# Side-chain swaps in a nanobody against DNA polymerase III subunit gamma/tau

The target was DNA polymerase III subunit gamma/tau from *Escherichia coli*.

Target sequence: MYEGDAAYKAALDKALKPVGLSGMFGKGGYMDGPGGNVTPVTINGTVWLQGDGCKANTCGWDFIVTLYNPKTHEVVGYRYFGLDDPAYLVWFGEIGVHEFAYLVKNYVAAVN

Starting nanobody, numbered sequentially rather than by an antibody scheme: QVQLQESGGGLVQAGGSLRLSCAASGNISGIYVTGWYRQAPGKEREFVASISSDGITNYADSVKGRFTISRDNAKNTVYLQMNSLKPEDTAVYYCAVFMLRSSSPNGISIYWGQGTQVTVSS

Backbone model:
Amino acid sequence: MYEGDAAYKAALDKALKPVGLSGMFGKGGYMDGPGGNVTPVTINGTVWLQGDGCKANTCGWDFIVTLYNPKTHEVVGYRYFGLDDPAYLVWFGEIGVHEFAYLVKNYVAAVN
Amino acid sequence: QVQLQESGGGLVQAGGSLRLSCAASGNISGIYVTGWYRQAPGKEREFVASISSDGITNYADSVKGRFTISRDNAKNTVYLQMNSLKPEDTAVYYCAVFMLRSSSPNGISIYWGQGTQVTVSS
Repeated sequence: MYEGDAAYKAALDKALKPVGLSGMFGKGGYMDGPGGNVTPVTINGTVWLQGDGCKANTCGWDFIVTLYNPKTHEVVGYRYFGLDDPAYLVWFGEIGVHEFAYLVKNYVAAVN
Repeated sequence: QVQLQESGGGLVQAGGSLRLSCAASGNISGIYVTGWYRQAPGKEREFVASISSDGITNYADSVKGRFTISRDNAKNTVYLQMNSLKPEDTAVYYCAVFMLRSSSPNGISIYWGQGTQVTVSS
């Protein structure tokens, strides 16, 4: 899992570039806050490695959720921003409806 | 831009049924996913069910087999049929729409309804 870290980071940066979020990981970015190891999940028969990240002190309102396919090196996911009205997210990668539905299922409305 | 109106909540005995409605009006083009969420007193809001514009549905494990989400496109309304209700289903139920943003690439705005109370007595 962690052995794919460089491939994961490269795939993530590639997926983030079209939406203007490239380079948001690492020092000063989404990996500086609480974040964790990836968790395997199966969505419609496809095994993904789910990760999430936030900047320091922003985990309630500015975070990113990713799904990484270690076989294809594809990354899909979204960045959530809860301080606008309405709140919004920016999706990235070739996200399918099943993966999007899974990710919004895990979108916790704890940001009250 | 979009307005959401939930209805159909109320008091029901355990084992009973209710149907919630989420009627969307205003600028409804671009709705990508509509979902139902619920919040019991003292708990975080939790996912219940969703339906995509393509008709793909998803359910929380706690409601699977008892709740059914559906859509009537002619009325721009999403329904949540709740059967075999239990006291632990007591909550305020909210609908939310995930709206594609025409003004930014890959952007989705999240709009919430006001909520409707469901109370299941034992």

Every structure and every effect on binding described here came from computation, not experiment.

## Glycine in place of Ser52

Ser52, in the binder's CDR2, only grazed target Val97. On a quick pass, glycine in its place seemed neutral for predicted binding. Gly52 grazed the same valine, which lost binder Ile56 but picked up binder Tyr32 and Asp54. The serine hydroxyl probably contributed little, and the starting design remained the reference.

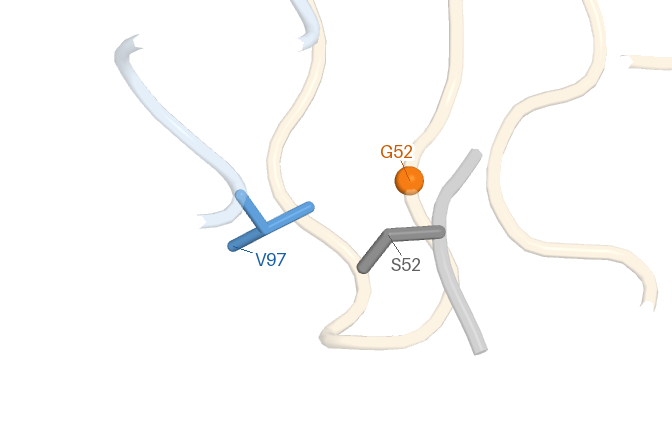
Glycine in place of Ser52 near target Val97, with the old residue gray, the new one orange and the target blue. The close-ups each come from a single predicted structure, whose polar contacts are dashed; some don't hold up in repeat predictions, and the text doesn't count them.

## Aspartate in place of Ser109

Ser109, in the binder's CDR3, lay against target Pro86. With aspartate there, predicted binding improved, and this variant became the reference. Asp109 kept the proline contact. Elsewhere, binder Tyr32 reached target Val97 and binder Phe98 reached target Val108, while binder Ile110 left target Tyr107. No salt bridge appeared, so the contacts did not clearly explain the gain.

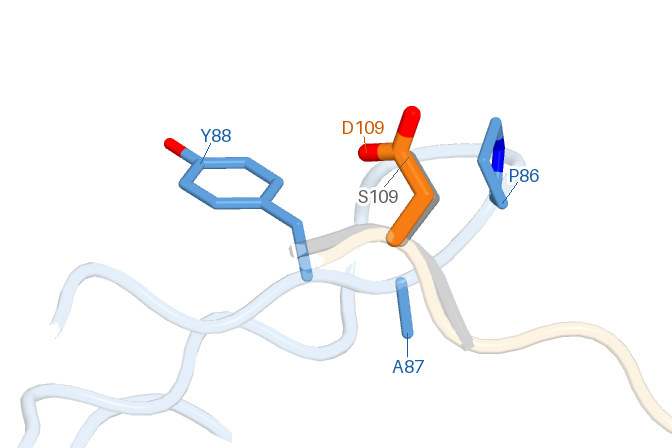
Aspartate in place of Ser109, beside target Pro86, Ala87 and Tyr88.

## Aspartate in place of Asn58

Binder Asn58, in CDR2, brushed Ala101 and Lys105 on the target's helix. The likely effect of aspartate there was that binding got neither stronger nor weaker, so the swap was dropped. Asp58 did form a salt bridge with Lys105, and binder Tyr32 hydrogen-bonded to the backbone of target Val97. Surface ion pairs often barely repay the cost of shedding water, which may have applied here.

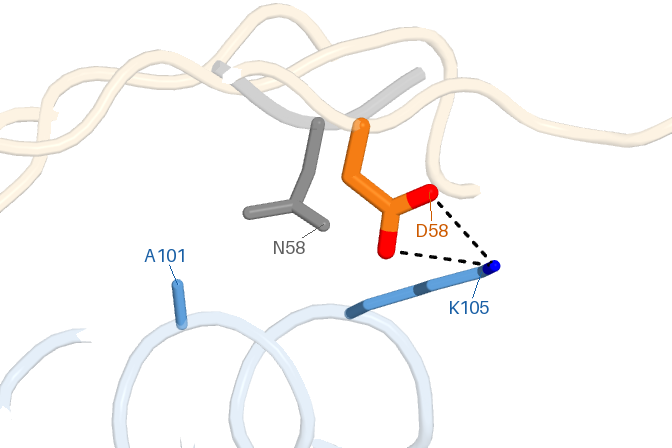
Aspartate in place of Asn58, with target Ala101 and Lys105.

## Valine in place of Asn58, histidine in place of Tyr111

Binder Asn58 lightly touched target Ala101 and Lys105, while Tyr111 in CDR3 rested on target Pro86. Valine and histidine together seemed to hurt modelled binding, and neither was kept. Val58 packed against Ala101 and His111 stayed on Pro86. Binder Tyr37, Ile110 and Trp112 gained contact with target Tyr107, while binder Phe98 lost target Val108. The smaller histidine ring may have covered the proline less well, but either swap could have been responsible.

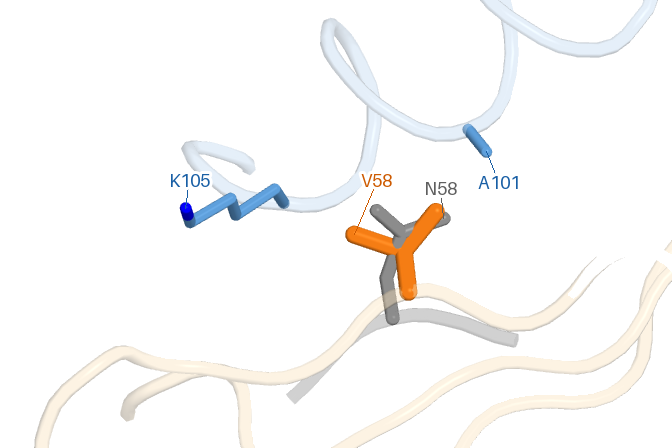
Valine in place of Asn58, with target Ala101 and Lys105.

## Valine in place of Phe98, tyrosine in place of Ile108

In CDR3, Phe98 sat against target Leu89, Phe100, Val104 and Val108. Binder Ile108 shared Leu89 and Phe100 and made a backbone hydrogen bond with that leucine. The computed consequence of the two swaps was that binding worsened greatly, and the reference stood. The variant could not be placed reliably on the target, so there were no new contacts to read. Shrinking one side chain and enlarging the other plausibly spoiled a closely fitted hydrophobic cluster.

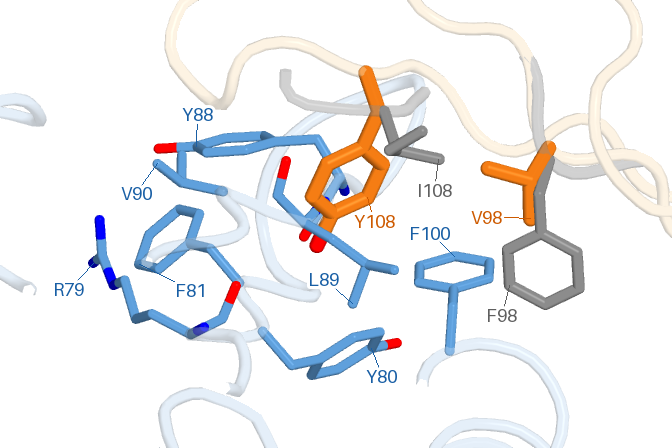
Tyrosine in place of Ile108 and valine in place of Phe98, laid onto the reference pose near target Tyr80, Leu89 and Phe100.

## Arginine in place of Pro105, isoleucine in place of Gly107

Both CDR3 residues skimmed target Trp91, and Gly107 also skimmed target Leu89. The expected effect of arginine and isoleucine was stronger binding, and both went into the new reference. Ile107 packed against target Tyr88, whereas Arg105 found no lasting partner.

Binder Phe98 and Ile110 gained target Tyr107, and framework Arg45 took over target Val108 from Phe98. Binder Arg101 and Asn106 lost their packing on target Tyr88 and Trp91, respectively. A beta-branched residue could both cover Tyr88 and favor an extended backbone, though this variant alone could not assign the credit.

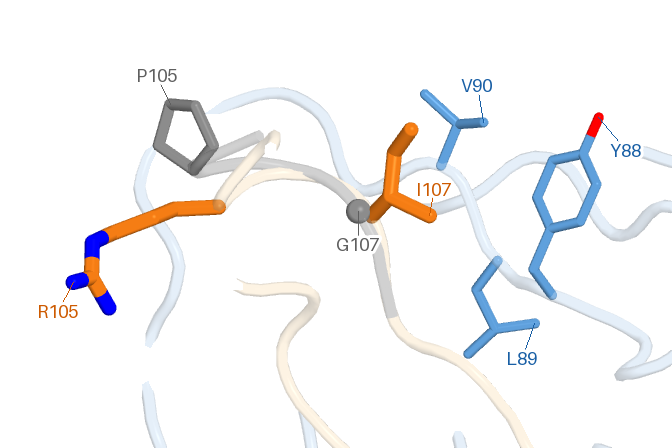
Isoleucine in place of Gly107 and arginine in place of Pro105, with target Tyr88, Leu89 and Val90.

## Asparagine in place of Gly30, leucine in place of Tyr32

In CDR1, Gly30 had no stable contact and Tyr32 leaned on target Phe100. A quick look at asparagine and leucine there suggested no change in predicted binding, and neither was adopted. Asn30 stayed free, Leu32 held Phe100, and binder Asn106 regained its packing on target Trp91. An aliphatic side chain apparently served as well as a ring at position 32.

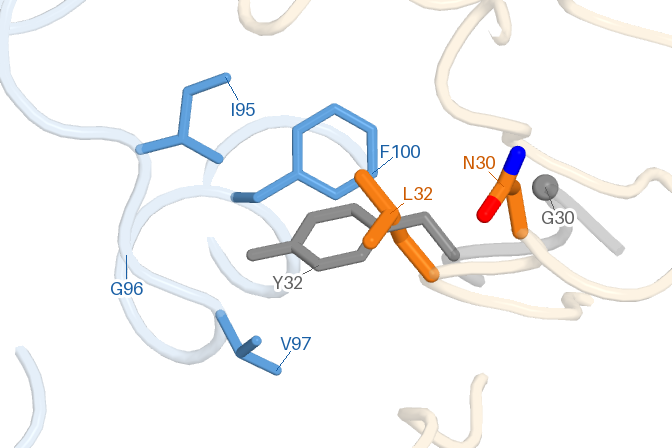
Leucine in place of Tyr32 and asparagine in place of Gly30, with target Val97 and Phe100.

## Asparagine in place of Ile110

Ile110 in CDR3 nestled among target Tyr80, Ala87, Leu89 and Tyr107, its backbone hydrogen-bonded to that of Ala87. With asparagine, computed binding worsened sharply, so isoleucine stayed. Asn110 kept only a glancing contact with Tyr107, and the nanobody shifted, gaining some contacts along the target helix but losing others, including the hydrogen bond from framework Tyr37 to target Val104. A polar amide was probably a poor substitute in so hydrophobic a site.

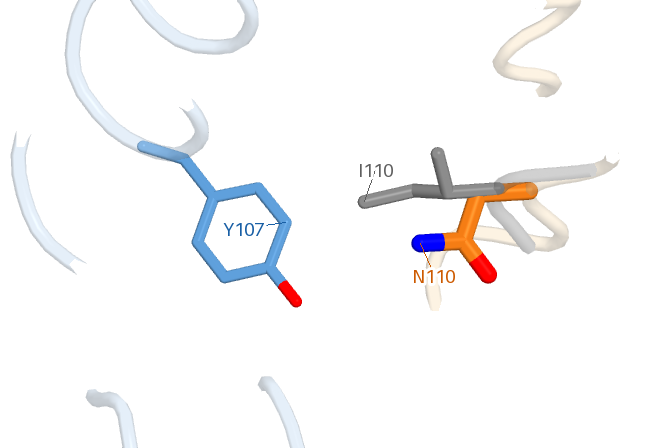
Asparagine in place of Ile110 near target Tyr107, with the old binder laid onto the new pose.

## Glutamine in place of Tyr111

Binder Tyr111 lay on target Pro86. The likely effect of glutamine there was that binding got much weaker, and the swap was discarded. Gln111 made no persistent contact, and new packing between binder Ile108 and target Leu89 did not compensate. Aromatic faces pair well with proline rings, an interaction that a flexible amide presumably could not reproduce.

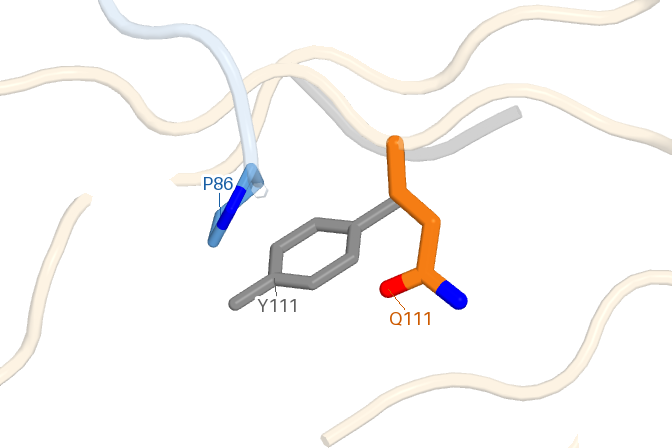
Glutamine in place of Tyr111, with target Pro86.

## Valine in place of Asn58, methionine in place of Phe98

Binder Asn58 just reached target Ala101, while binder Phe98 contacted target Leu89, Phe100, Val104 and Tyr107. The paired swaps seemed to hurt predicted binding and were not retained. Val58 again packed against Ala101, and Met98 kept the old partners except Phe100. Losing that aromatic contact was a plausible cause, but Val58 had now appeared in two poorer variants and could not be cleared.

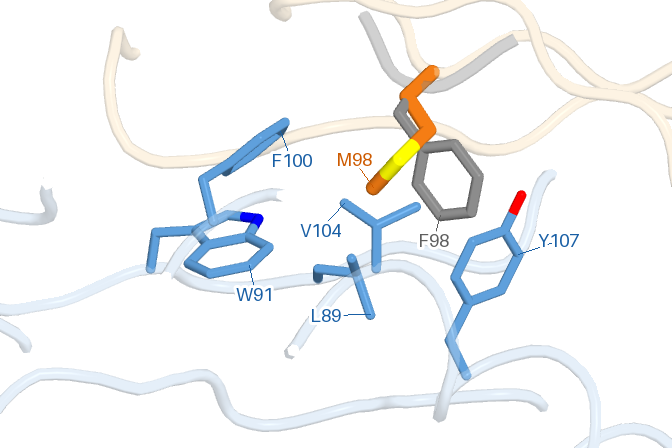
Methionine in place of Phe98, among target Leu89, Trp91, Phe100, Val104 and Tyr107.

## Lysine in place of Ile56, tryptophan in place of Asn106

Ile56 in CDR2 touched target Val97, and Asn106 in CDR3 paired backbone to backbone with target Trp91. With lysine and tryptophan, modelled binding worsened, leaving the reference unchanged. Trp106 preserved the backbone bond and added target Pro18 and Val19. Lys56, however, merely grazed target His98, and binder Tyr37 lost its hydrogen bond to target Val104. The losses along the helix may have outweighed anything the indole added.

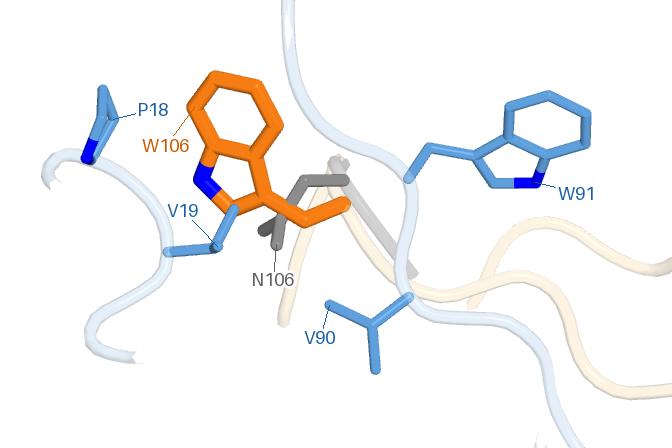
Tryptophan in place of Asn106, with target Pro18, Val19, Val90 and Trp91.

## Serine in place of Arg101

Arg101 in CDR3 made only marginal contact with target Tyr88. The expected effect of serine was weaker binding, so arginine was kept. Ser101 had no steady partner. Binder Ile108 and Ile110 gained packing on the target strand, but framework Tyr37, Glu44 and Arg45 lost contacts at target Val108 and Asn112. The cost may have been indirect, since the arginine's own contact hardly explained it.

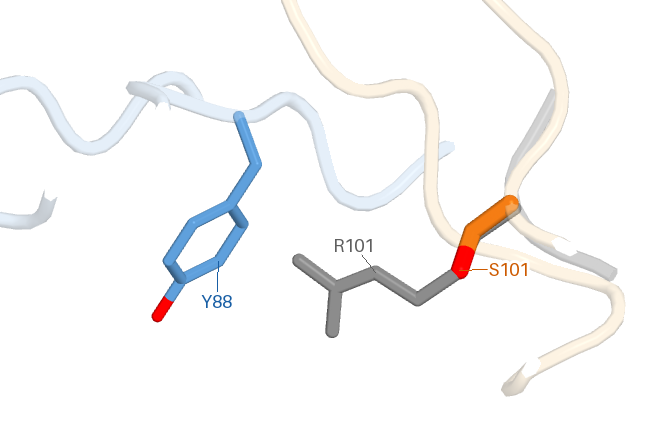
Serine in place of Arg101, with target Tyr88.

## Valine in place of Ile107

Binder Ile107 rested against target Tyr88. On a quick pass, valine seemed binding-neutral in the prediction, and the reference kept isoleucine. Val107 held the same contact, suggesting that a beta-branched hydrophobic residue was enough and the extra carbon dispensable.

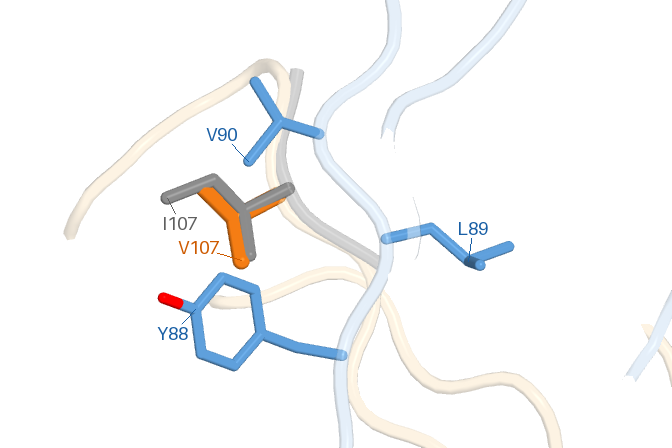
Valine in place of Ile107, beside target Tyr88, Leu89 and Val90.

## Glycine in place of Asp54, glutamate in place of Asp109

Asp54 in CDR2 had no regular partner, and binder Asp109 lay against target Pro86. The predicted consequence of these swaps was that binding worsened, and both were dropped. Gly54 remained free and Glu109 still touched Pro86, so the contacts offered no explanation. Either a looser CDR2 or a longer acidic side chain could have been to blame.

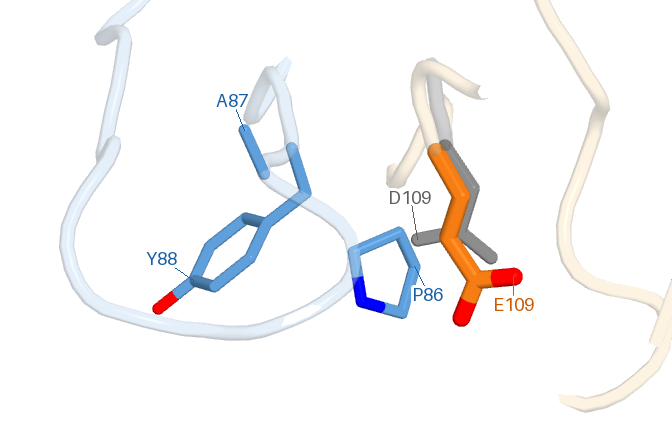
Glutamate in place of Asp109, beside target Pro86, Ala87 and Tyr88.

## Tyrosine in place of Asp109

Here binder Asp109, which packed against target Pro86, was changed alone. The likely effect of tyrosine was that binding got weaker, and aspartate stayed. Tyr109 lost steady contact with the proline, and CDR1 rearranged, with Ile31 replacing Tyr32 on target Phe100. As aspartate had also beaten serine, this position seemed to prefer a short acidic side chain.

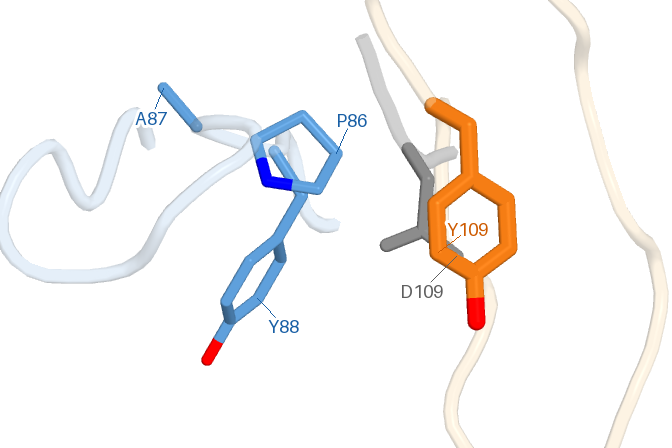
Tyrosine in place of Asp109, with target Pro86, Ala87 and Tyr88.

## Methionine in place of Tyr32

Binder Tyr32 leaned on target Phe100. Methionine there seemed neutral for computed binding and was not carried forward. Met32 kept that contact, while binder Asn106 gained packing on target Trp91 and binder Ile108 lost Phe100. As with leucine, a sizeable nonpolar surface appeared sufficient.

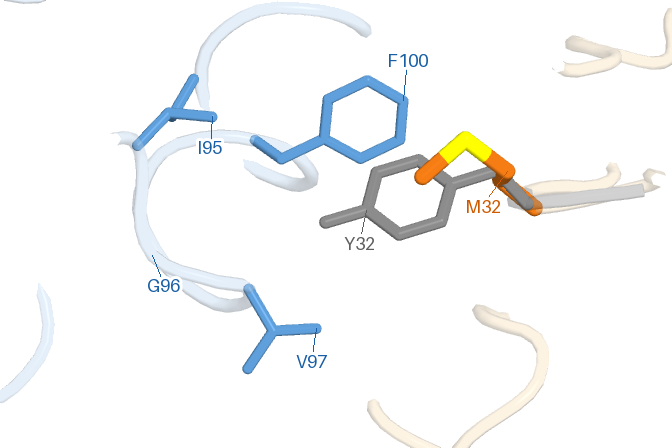
Methionine in place of Tyr32, with target Ile95, Gly96, Val97 and Phe100.

## Proline in place of Arg105

Binder Arg105 had no lasting target contact, and this swap restored the starting proline. Predicted binding held, and the reference kept arginine. Pro105 likewise found no partner, although some framework contacts near the end of the target helix changed. Since the arginine could be removed at little cost, the earlier joint gain most likely came from binder Ile107.

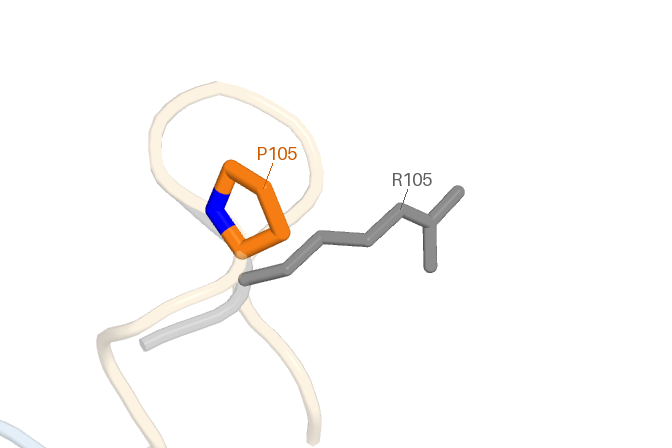
Proline in place of Arg105, with no target residue near enough to draw.

## Glutamate in place of Tyr111

The ring of binder Tyr111 sat against target Pro86. The expected effect of glutamate was far weaker binding, so tyrosine remained. Glu111 had no stable contact, and extra packing by binder Ile108 and Ile110 on target Leu89 and Tyr88 did not rescue it. Neutral glutamine had fared similarly, which pointed to the missing ring more than the added charge.

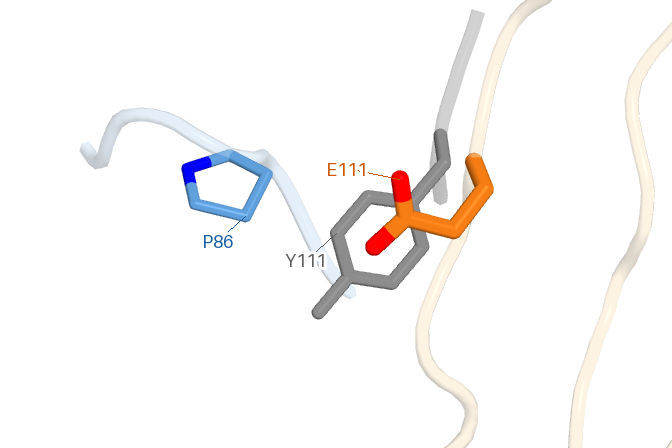
Glutamate in place of Tyr111, with target Pro86.

## Leucine in place of Val33

Val33 in CDR1 touched target Phe100. Leucine there seemed to help predicted binding, and the variant became the reference. Leu33 spanned target Phe100 and Ala101. Binder Tyr37, Asn58 and Phe98 gained target Ala109, Lys105 and Val108, respectively, while framework contacts with target Val108 and Asn112 lapsed. The longer side chain probably filled space against the helix that valine could not reach.

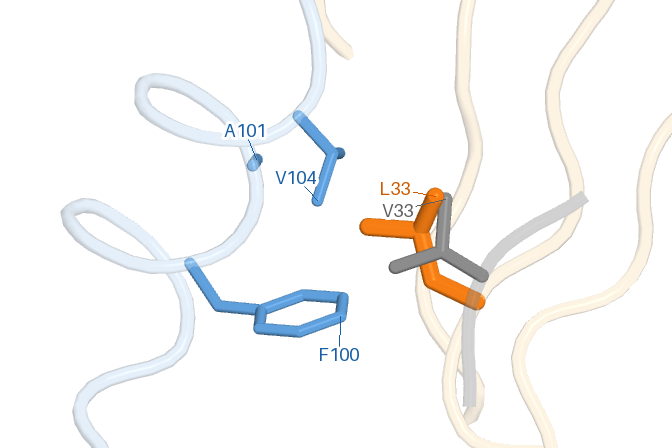
Leucine in place of Val33, with target Phe100, Ala101 and Val104.

## What this target wants from a binder

The best design carried leucine in place of Val33, arginine in place of Pro105, isoleucine in place of Gly107 and aspartate in place of Ser109. It was predicted to bind far better than the start, with a confidently modelled interface.

Final sequence: QVQLQESGGGLVQAGGSLRLSCAASGNISGIYLTGWYRQAPGKEREFVASISSDGITNYADSVKGRFTISRDNAKNTVYLQMNSLKPEDTAVYYCAVFMLRSSSRNIIDIYWGQGTQVTVSS

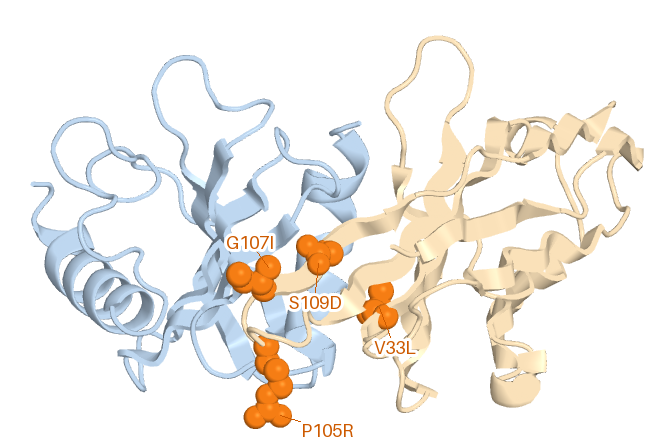
The final complex, with the target pale blue, the binder pale orange and side chains that differ from the start as orange spheres.

The predictions favored a CDR3 running alongside the target's strand, with binder residues 106, 108 and 110 making backbone hydrogen bonds to target Trp91, Leu89 and Ala87. Binder Phe98, Ile108 and Ile110 filled the hydrophobic surface between that strand and the helix, although only Ile110 was tested alone. Beside them, the preferred binder residues were isoleucine or valine at 107 against target Tyr88, and aspartate at 109 and tyrosine at 111 against target Pro86.

Along the target helix, the predictions favored leucine over valine at binder position 33 and accepted tyrosine, leucine or methionine at 32. Binder positions 52 and 105 tolerated the swaps tried, and a salt bridge from 58 brought no clear benefit. The predictions argued most strongly against making binder Ile110 polar, stripping the ring from Tyr111, or resizing Phe98 and Ile108 together. They also disfavored tyrosine at 109 and serine at 101.